# Fitting a minibinder to ribosomal protein uS15

How does a small protein hold on to a surface where oily side chains lie among arginines and lysines? Covering nonpolar groups is generally favorable, but stripping water from the charges beside them is costly. That is the problem at this mostly helical site on the small ribosomal subunit protein uS15 from *Syntrophobacter fumaroxidans*.

Target sequence: MVMTPEKKKEIIEGFKVHSADTGSPEVQIALLSERISYLTEHFKMHKKDHHSRRGLLKLVGQRRQLLNYLKKKNAERYNNVIERLGLRR

Starting 69-residue binder: SKEEERAEGDAFLEKEAAKFIAFLKAKGKPKEIKEFKALVDEYLKTDSNSVFLKIVKFMRDVDLADIDQ

Structure prediction before any mutation:
Amino acid sequence: MVMTPEKKKEIIEGFKVHSADTGSPEVQIALLSERISYLTEHFKMHKKDHHSRRGLLKLVGQRRQLLNYLKKKNAERYNNVIERLGLRR
Amino acid sequence: SKEEERAEGDAFLEKEAAKFIAFLKAKGKPKEIKEFKALVDEYLKTDSNSVFLKIVKFMRDVDLADIDQ
Repeated sequence: MVMTPEKKKEIIEGFKVHSADTGSPEVQIALLSERISYLTEHFKMHKKDHHSRRGLLKLVGQRRQLLNYLKKKNAERYNNVIERLGLRR
Repeated sequence: SKEEERAEGDAFLEKEAAKFIAFLKAKGKPKEIKEFKALVDEYLKTDSNSVFLKIVKFMRDVDLADIDQ
């Protein structure tokens, strides 16, 4: 299911660093995580969809780049976002 | 055509795999490189949806392991 505007707004509000923040690494990582989850479920329904395969690979790579960036920039913000997304073991 | 779509998808996967292998080399993870390459080789031979999902899971799980370090 494609992410709804209501879900997108909910994610932005939950992860923004300050009231005007819609593009921070935390927000971007959270949105990518939701899109990855969506495409994983979509892929179970639409086997052999090479466009979806490329999309999923792109999103996973993008999230990895942002996580690495955030970890180098500010370890506290990094730890906060991984805990809130349930990325810790 | 489907042959062209697969070839484009395989080329894209190989490009992303090379980036991920470079990431693993920088982290000093030779065991993971060997395992990941085997999954990619199997996918290219079989075009298997389940093997593709194993590749994606592998990339995500390694990222999570680095988070704990």

All structures and outcomes here are predicted by a model, with no binding measured. Each trial changes one binder residue in the parent, the best design up to that point.

## Trial 1: Asparagine in place of Asp68

Q: What does a neutral amide do in the binder's terminal loop?

A: Computed binding goes up, and the change is kept. Aspartate rests against target Arg89. Asparagine touches target Arg88 as well and hydrogen-bonds to the backbone of Leu87 and Arg89, plausibly because an amide can donate hydrogen bonds.

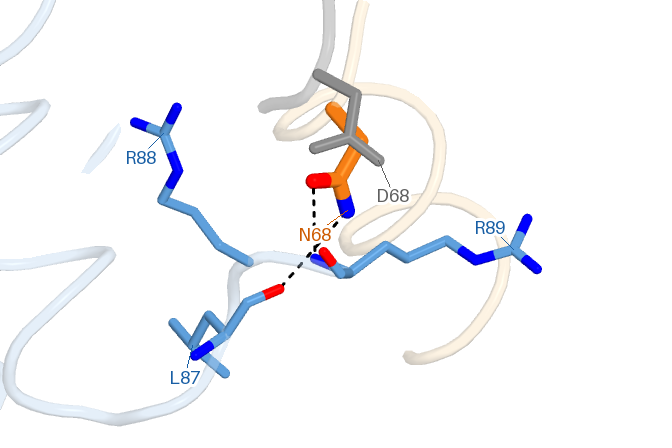
Asparagine (orange) in place of Asp68 (gray), with target Leu87, Arg88 and Arg89 in blue. In every panel, a dashed line is a polar contact in that particular model; the description keeps to bonds found in a majority of the models.

## Trial 2: Methionine in place of Arg60

Q: How does an uncharged chain fare here on helix 3?

A: It is far inferior by the score. Arginine lies against target Val60, near the like charge of target Arg63. Removing that repulsion might seem helpful, but the variant cannot be placed reliably, so its contacts offer no explanation.

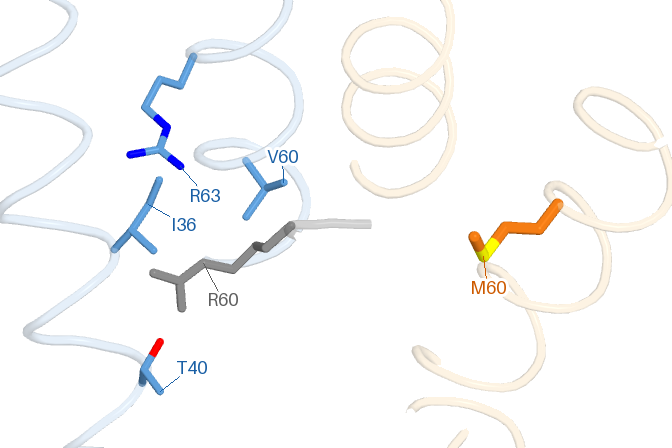
Methionine in place of Arg60, overlaid on the parent's pose, with target Ile36, Thr40, Val60 and Arg63.

## Trial 3: Alanine in place of Phe52

Q: What follows when a ring on helix 3 gives way to a methyl group?

A: Computed binding goes down sharply. Phenylalanine nestles against target Phe43, Arg53 and Leu57, whereas the alanine variant has no dependable bound arrangement. The ring probably supplies an anchoring nonpolar surface.

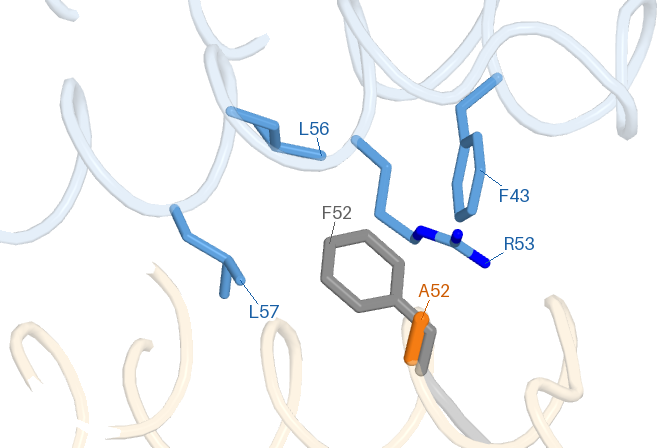
Alanine in place of Phe52, near target Phe43, Arg53, Leu56 and Leu57.

## Trial 4: Glutamine in place of Asn49

Q: Does lengthening this helix 3 amide matter?

A: The variant is superior by the score and becomes the parent. Asparagine leans on target Lys47. Glutamine meets target Phe43 and hydrogen-bonds to its backbone and to target Arg53. The added reach seems to outweigh a lost salt bridge between binder Asp47 and target Lys48.

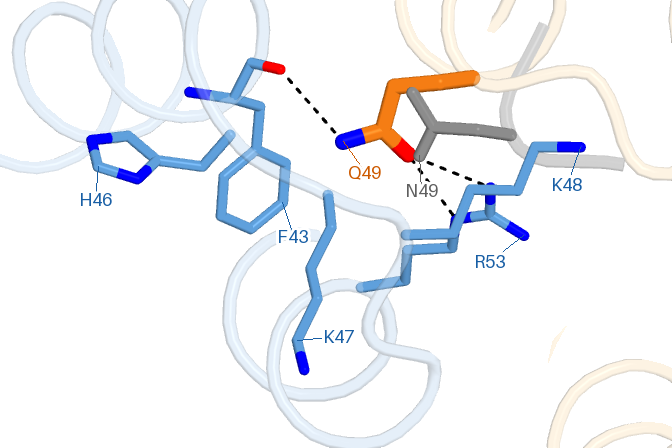
Glutamine in place of Asn49, with target Phe43, His46, Lys47, Lys48 and Arg53.

## Trial 5: Alanine in place of Leu53

Q: What is the effect of trimming this helix 3 leucine?

A: Computed binding goes down. Leucine covers target Thr40, Phe43 and Lys44, while alanine, apparently too short, makes no lasting contact. Binder Arg6 also leaves target His50.

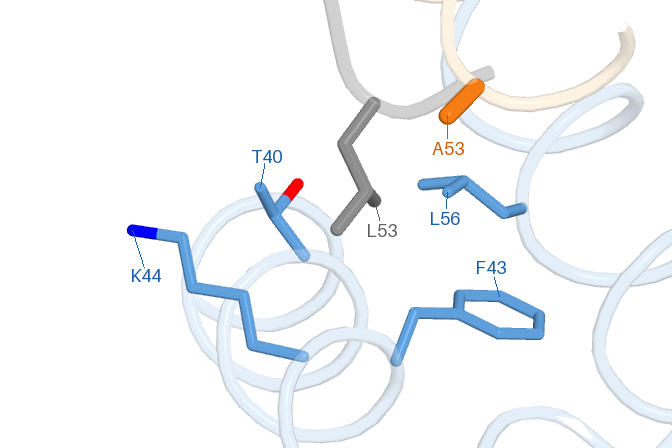
Alanine in place of Leu53, facing target Thr40, Phe43 and Lys44.

## Trial 6: Glutamate in place of Asp63

Q: How does the same charge on a longer chain perform in helix 3?

A: By the score, it is far inferior. Both acids lie against target Arg64 and form a salt bridge with it, so the local contacts do not explain the drop. Among other shifts, binder Arg60 loses target Ile36.

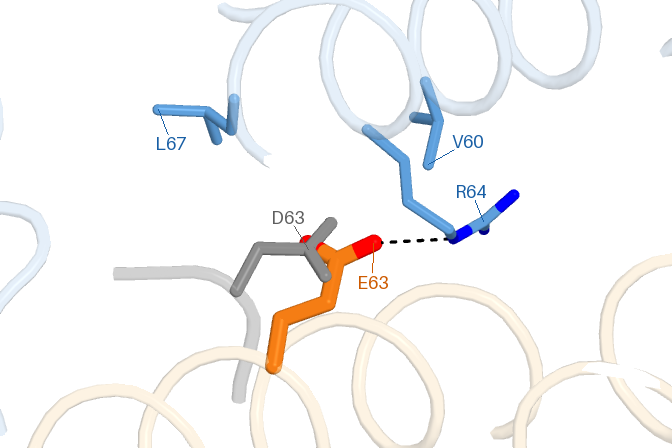
Glutamate in place of Asp63, beside target Val60, Arg64 and Leu67.

## Trial 7: Methionine in place of Leu64

Q: What does a more flexible nonpolar chain do late in helix 3?

A: Computed binding is about level, and the parent stays. Leucine only grazes target Arg63 and Ile82, and methionine likewise brushes Arg63 and Gly86. Neither appears to contribute much.

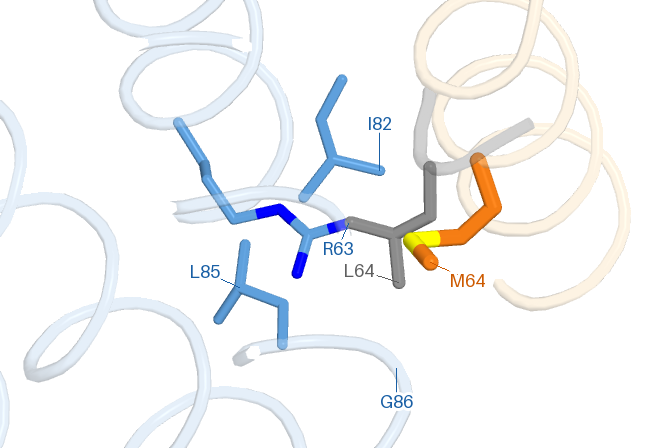
Methionine in place of Leu64, with target Arg63, Ile82, Leu85 and Gly86.

## Trial 8: Arginine in place of Phe52

Q: How does a long, charged side chain compare with the ring?

A: It is far inferior by the score. Arginine stays against target Arg53 and hydrogen-bonds to its backbone, but gives up target Phe43 and Leu57. Binder Glu16 and Met59 now reach that leucine, which seemingly cannot make up for the ring.

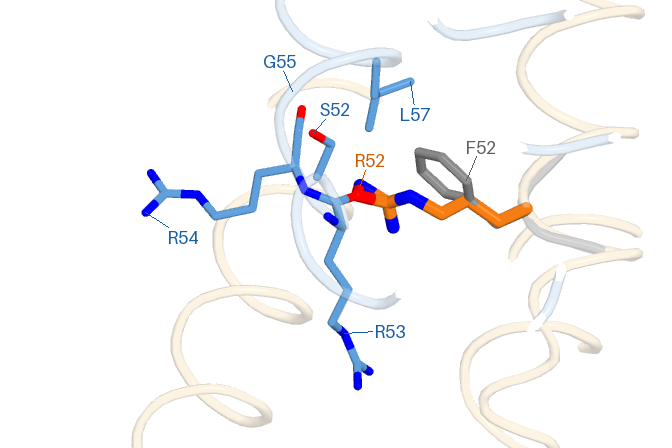
Arginine in place of Phe52, with the parent overlaid on the new pose, near target Arg53, Arg54 and Leu57.

## Trial 9: Glutamate in place of Leu64

Q: What happens when this helix 3 position carries an acid?

A: Computed binding goes up, and the change is carried forward. Where leucine hardly reaches the target, glutamate settles against target Arg63 and forms salt bridges with it and Arg89. Complementary charge is the likely reason.

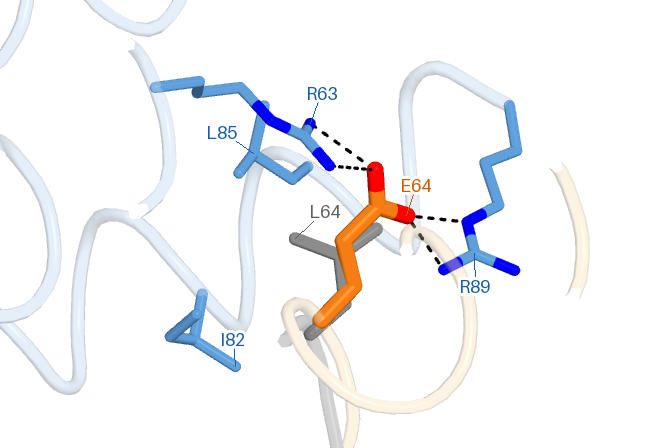
Glutamate in place of Leu64, with target Arg63, Ile82, Leu85 and Arg89.

## Trial 10: Lysine in place of Leu53

Q: What comes of exchanging a branched hydrocarbon for a chain with a charged tip?

A: The result is inferior by the score. Lysine retains target Phe43 but loses Thr40 and Lys44, and binder Gln49 no longer bonds to the target's Phe43 backbone. A positive charge may sit poorly near target Lys44.

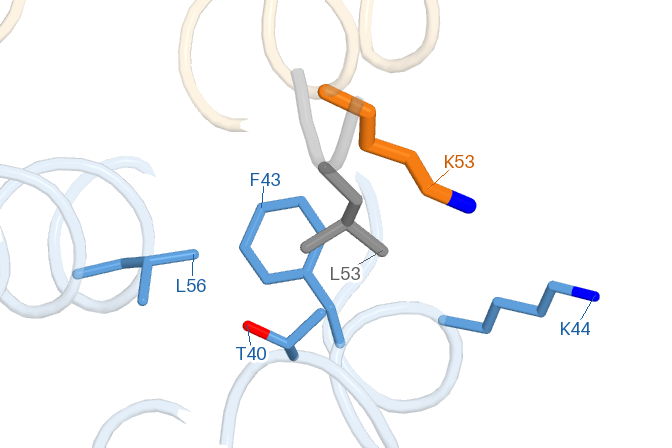
Lysine in place of Leu53, near target Thr40, Phe43 and Lys44.

## Trial 11: Tyrosine in place of Glu64

Q: How does a polar aromatic group compare with the acid?

A: Computed binding goes down steeply. Tyrosine hydrogen-bonds to target Arg63, but the salt bridges to Arg63 and Arg89 are gone. This supports the idea that the position rewards negative charge.

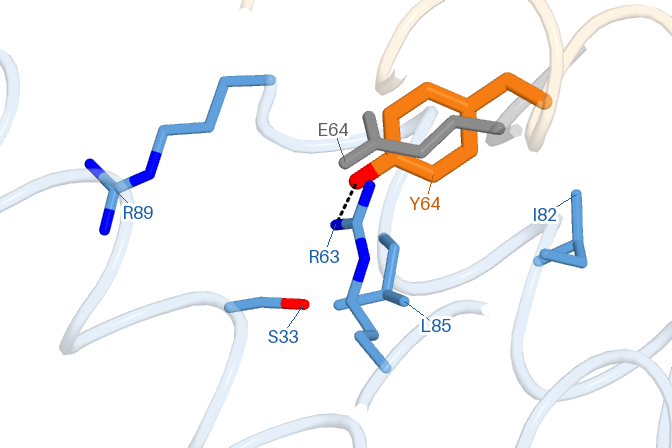
Tyrosine in place of Glu64, with target Ser33, Arg63 and Arg89.

## Trial 12: Histidine in place of Leu13

Q: What does a polar ring do at this spot on helix 1?

A: The variant is far inferior by the score. Both residues touch target Leu57, but histidine is probably a poorer match for that hydrocarbon. Farther off, binder Arg6 loses target His50, and binder Leu53 loses target Thr40 and Lys44.

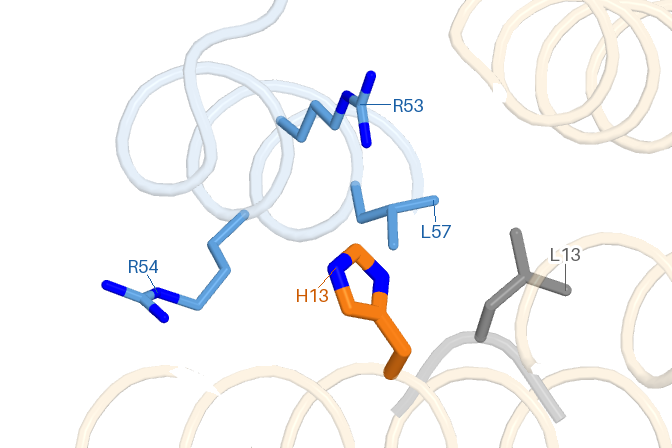
Histidine in place of Leu13, beside target Arg53, Arg54 and Leu57.

## Trial 13: Tyrosine in place of Phe12

Q: Does adding a hydroxyl to this helix 1 ring matter?

A: The two are roughly tied by the score, so phenylalanine stays. Tyrosine keeps target Arg54 and Leu57 while losing Lys58, which suggests that the shared ring does most of the work.

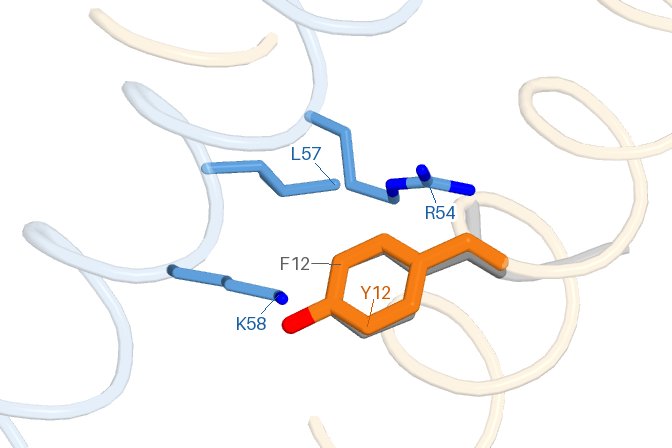
Tyrosine in place of Phe12, with target Arg54, Leu57 and Lys58.

## Trial 14: Serine in place of Phe52

Q: How does a small polar residue fare here?

A: Computed binding goes down a long way. In this parent, the ring contacts target Arg53 and Leu57. With serine, the binder shifts, and the side chain meets target Phe43 and Arg53 but misses Leu57. Binder Asp47 also loses its salt bridge to target Arg53. As with alanine and arginine, lost nonpolar bulk is a likely cause.

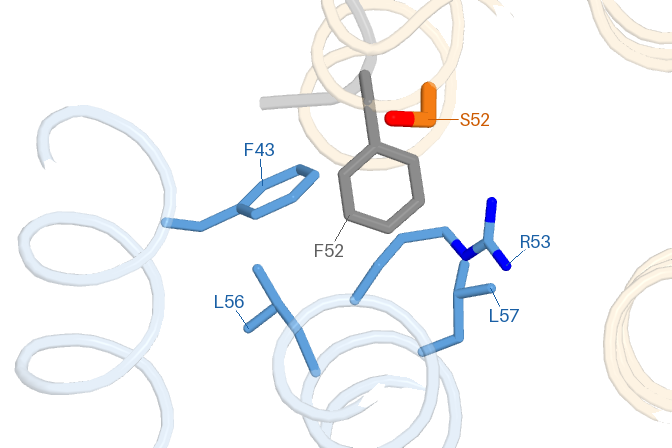
Serine in place of Phe52, near target Phe43, Arg53, Leu56 and Leu57.

## Trial 15: Tyrosine in place of Asp63

Q: What follows when a large ring replaces this short acid?

A: It is far inferior by the score. Tyrosine spans target Val60 and Arg64 without the salt bridge, and binder Phe20 loses that arginine. Since glutamate keeps the bridge and also fares badly, size may matter as well as charge.

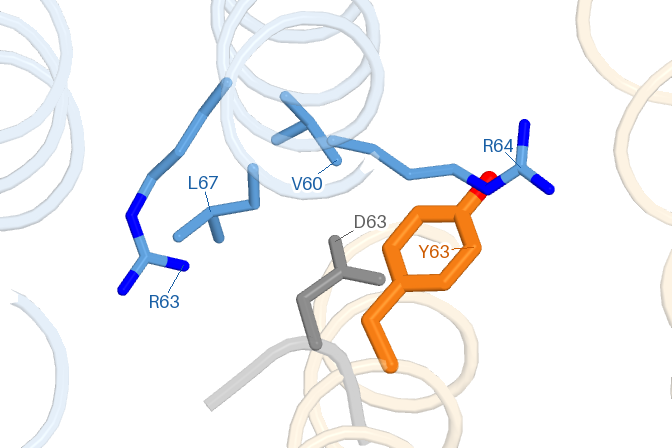
Tyrosine in place of Asp63, with target Val60, Arg63, Arg64 and Leu67.

## Trial 16: Glutamate in place of Arg6

Q: What does reversing a charge on helix 1 do?

A: Computed binding goes down. Either residue rests on target His50, leaving no clear local explanation, although distant binder Arg60 loses its hydrogen bond to target Ser37. Adding acid does not automatically help against a basic target.

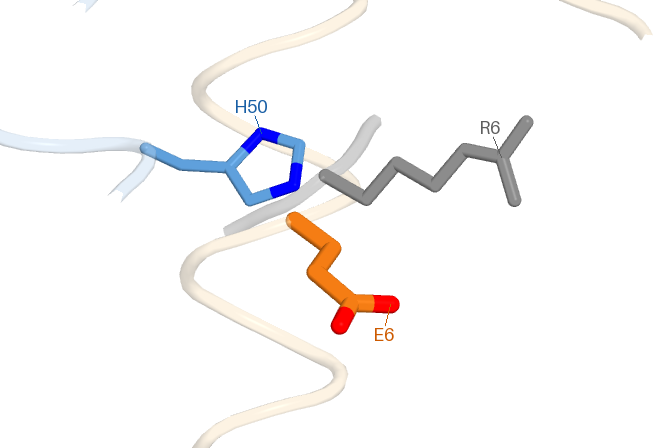
Glutamate in place of Arg6, next to target His50.

## Trial 17: Tyrosine in place of Gln49

Q: How does an aromatic side chain compare with this amide?

A: Tyrosine is inferior by the score. In this parent, glutamine hydrogen-bonds to the target backbone at Phe43, His46 and Lys48. Tyrosine instead lies against target Arg53, presumably unable to reproduce the amide's geometry, and binder Leu53 loses target Phe43.

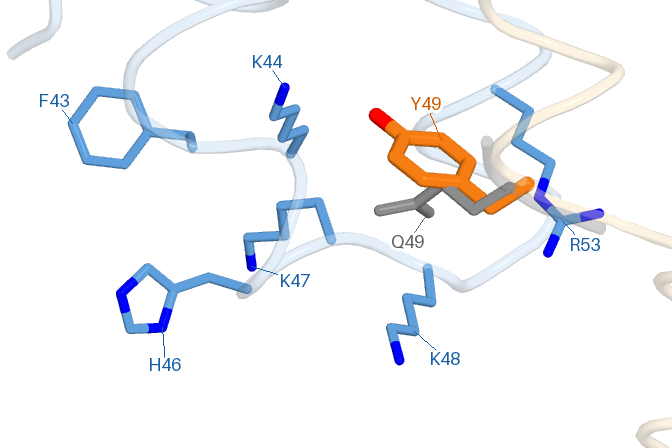
Tyrosine in place of Gln49, with target Phe43, His46, Lys48 and Arg53.

## Trial 18: Tyrosine in place of Met59

Q: What does extra bulk do at this helix 3 position?

A: Computed binding goes down greatly. Methionine lightly skims target Leu57, Val60 and Arg64, while tyrosine makes firmer contact with Val60. The contacts do not account for the loss, though a rigid ring may be harder to accommodate.

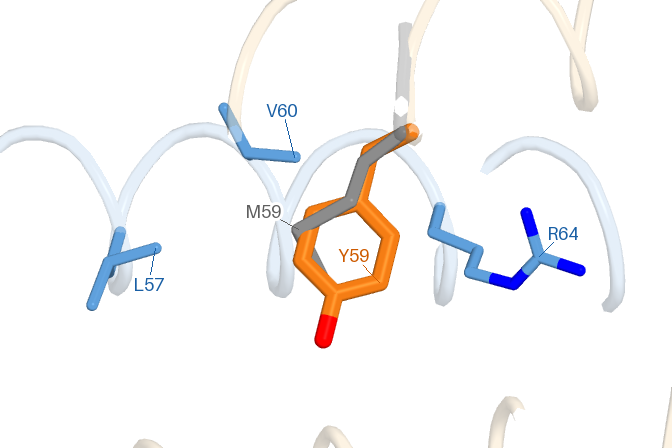
Tyrosine in place of Met59, near target Leu57, Val60 and Arg64.

## What this target wants from a binder

The best design in the series has asparagine in place of Asp68, glutamine in place of Asn49 and glutamate in place of Leu64. It is far superior to the start by the score, and its interface is predicted with confidence.

Final sequence: SKEEERAEGDAFLEKEAAKFIAFLKAKGKPKEIKEFKALVDEYLKTDSQSVFLKIVKFMRDVDEADINQ

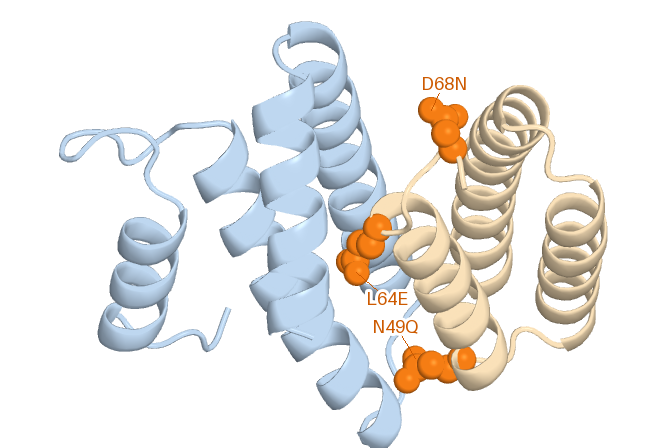
The final complex, with the target pale blue, the binder pale orange and side chains that differ from the start as orange spheres.

The predictions favor a nonpolar center. Binder Phe52, Leu13 and an aromatic ring at position 12 gather around target Leu57, while binder Leu53 covers target Thr40, Phe43 and Lys44.

Around that center, they favor polar groups of suitable reach: binder Gln49 for the target backbone near Phe43, short Asp63 for target Arg64, and Glu64 for target Arg63 and Arg89. Asparagine is preferred to aspartate at binder position 68, although its contacts do not persist in the final model.

The predictions argue against small or charged residues at binder positions 52 and 53, histidine at 13, longer side chains at 63, and tyrosine at 49, 59 or 64. They also favor keeping binder Arg6 and Arg60 despite the target's positive charge, and adding an acid where it can pair directly with target arginines.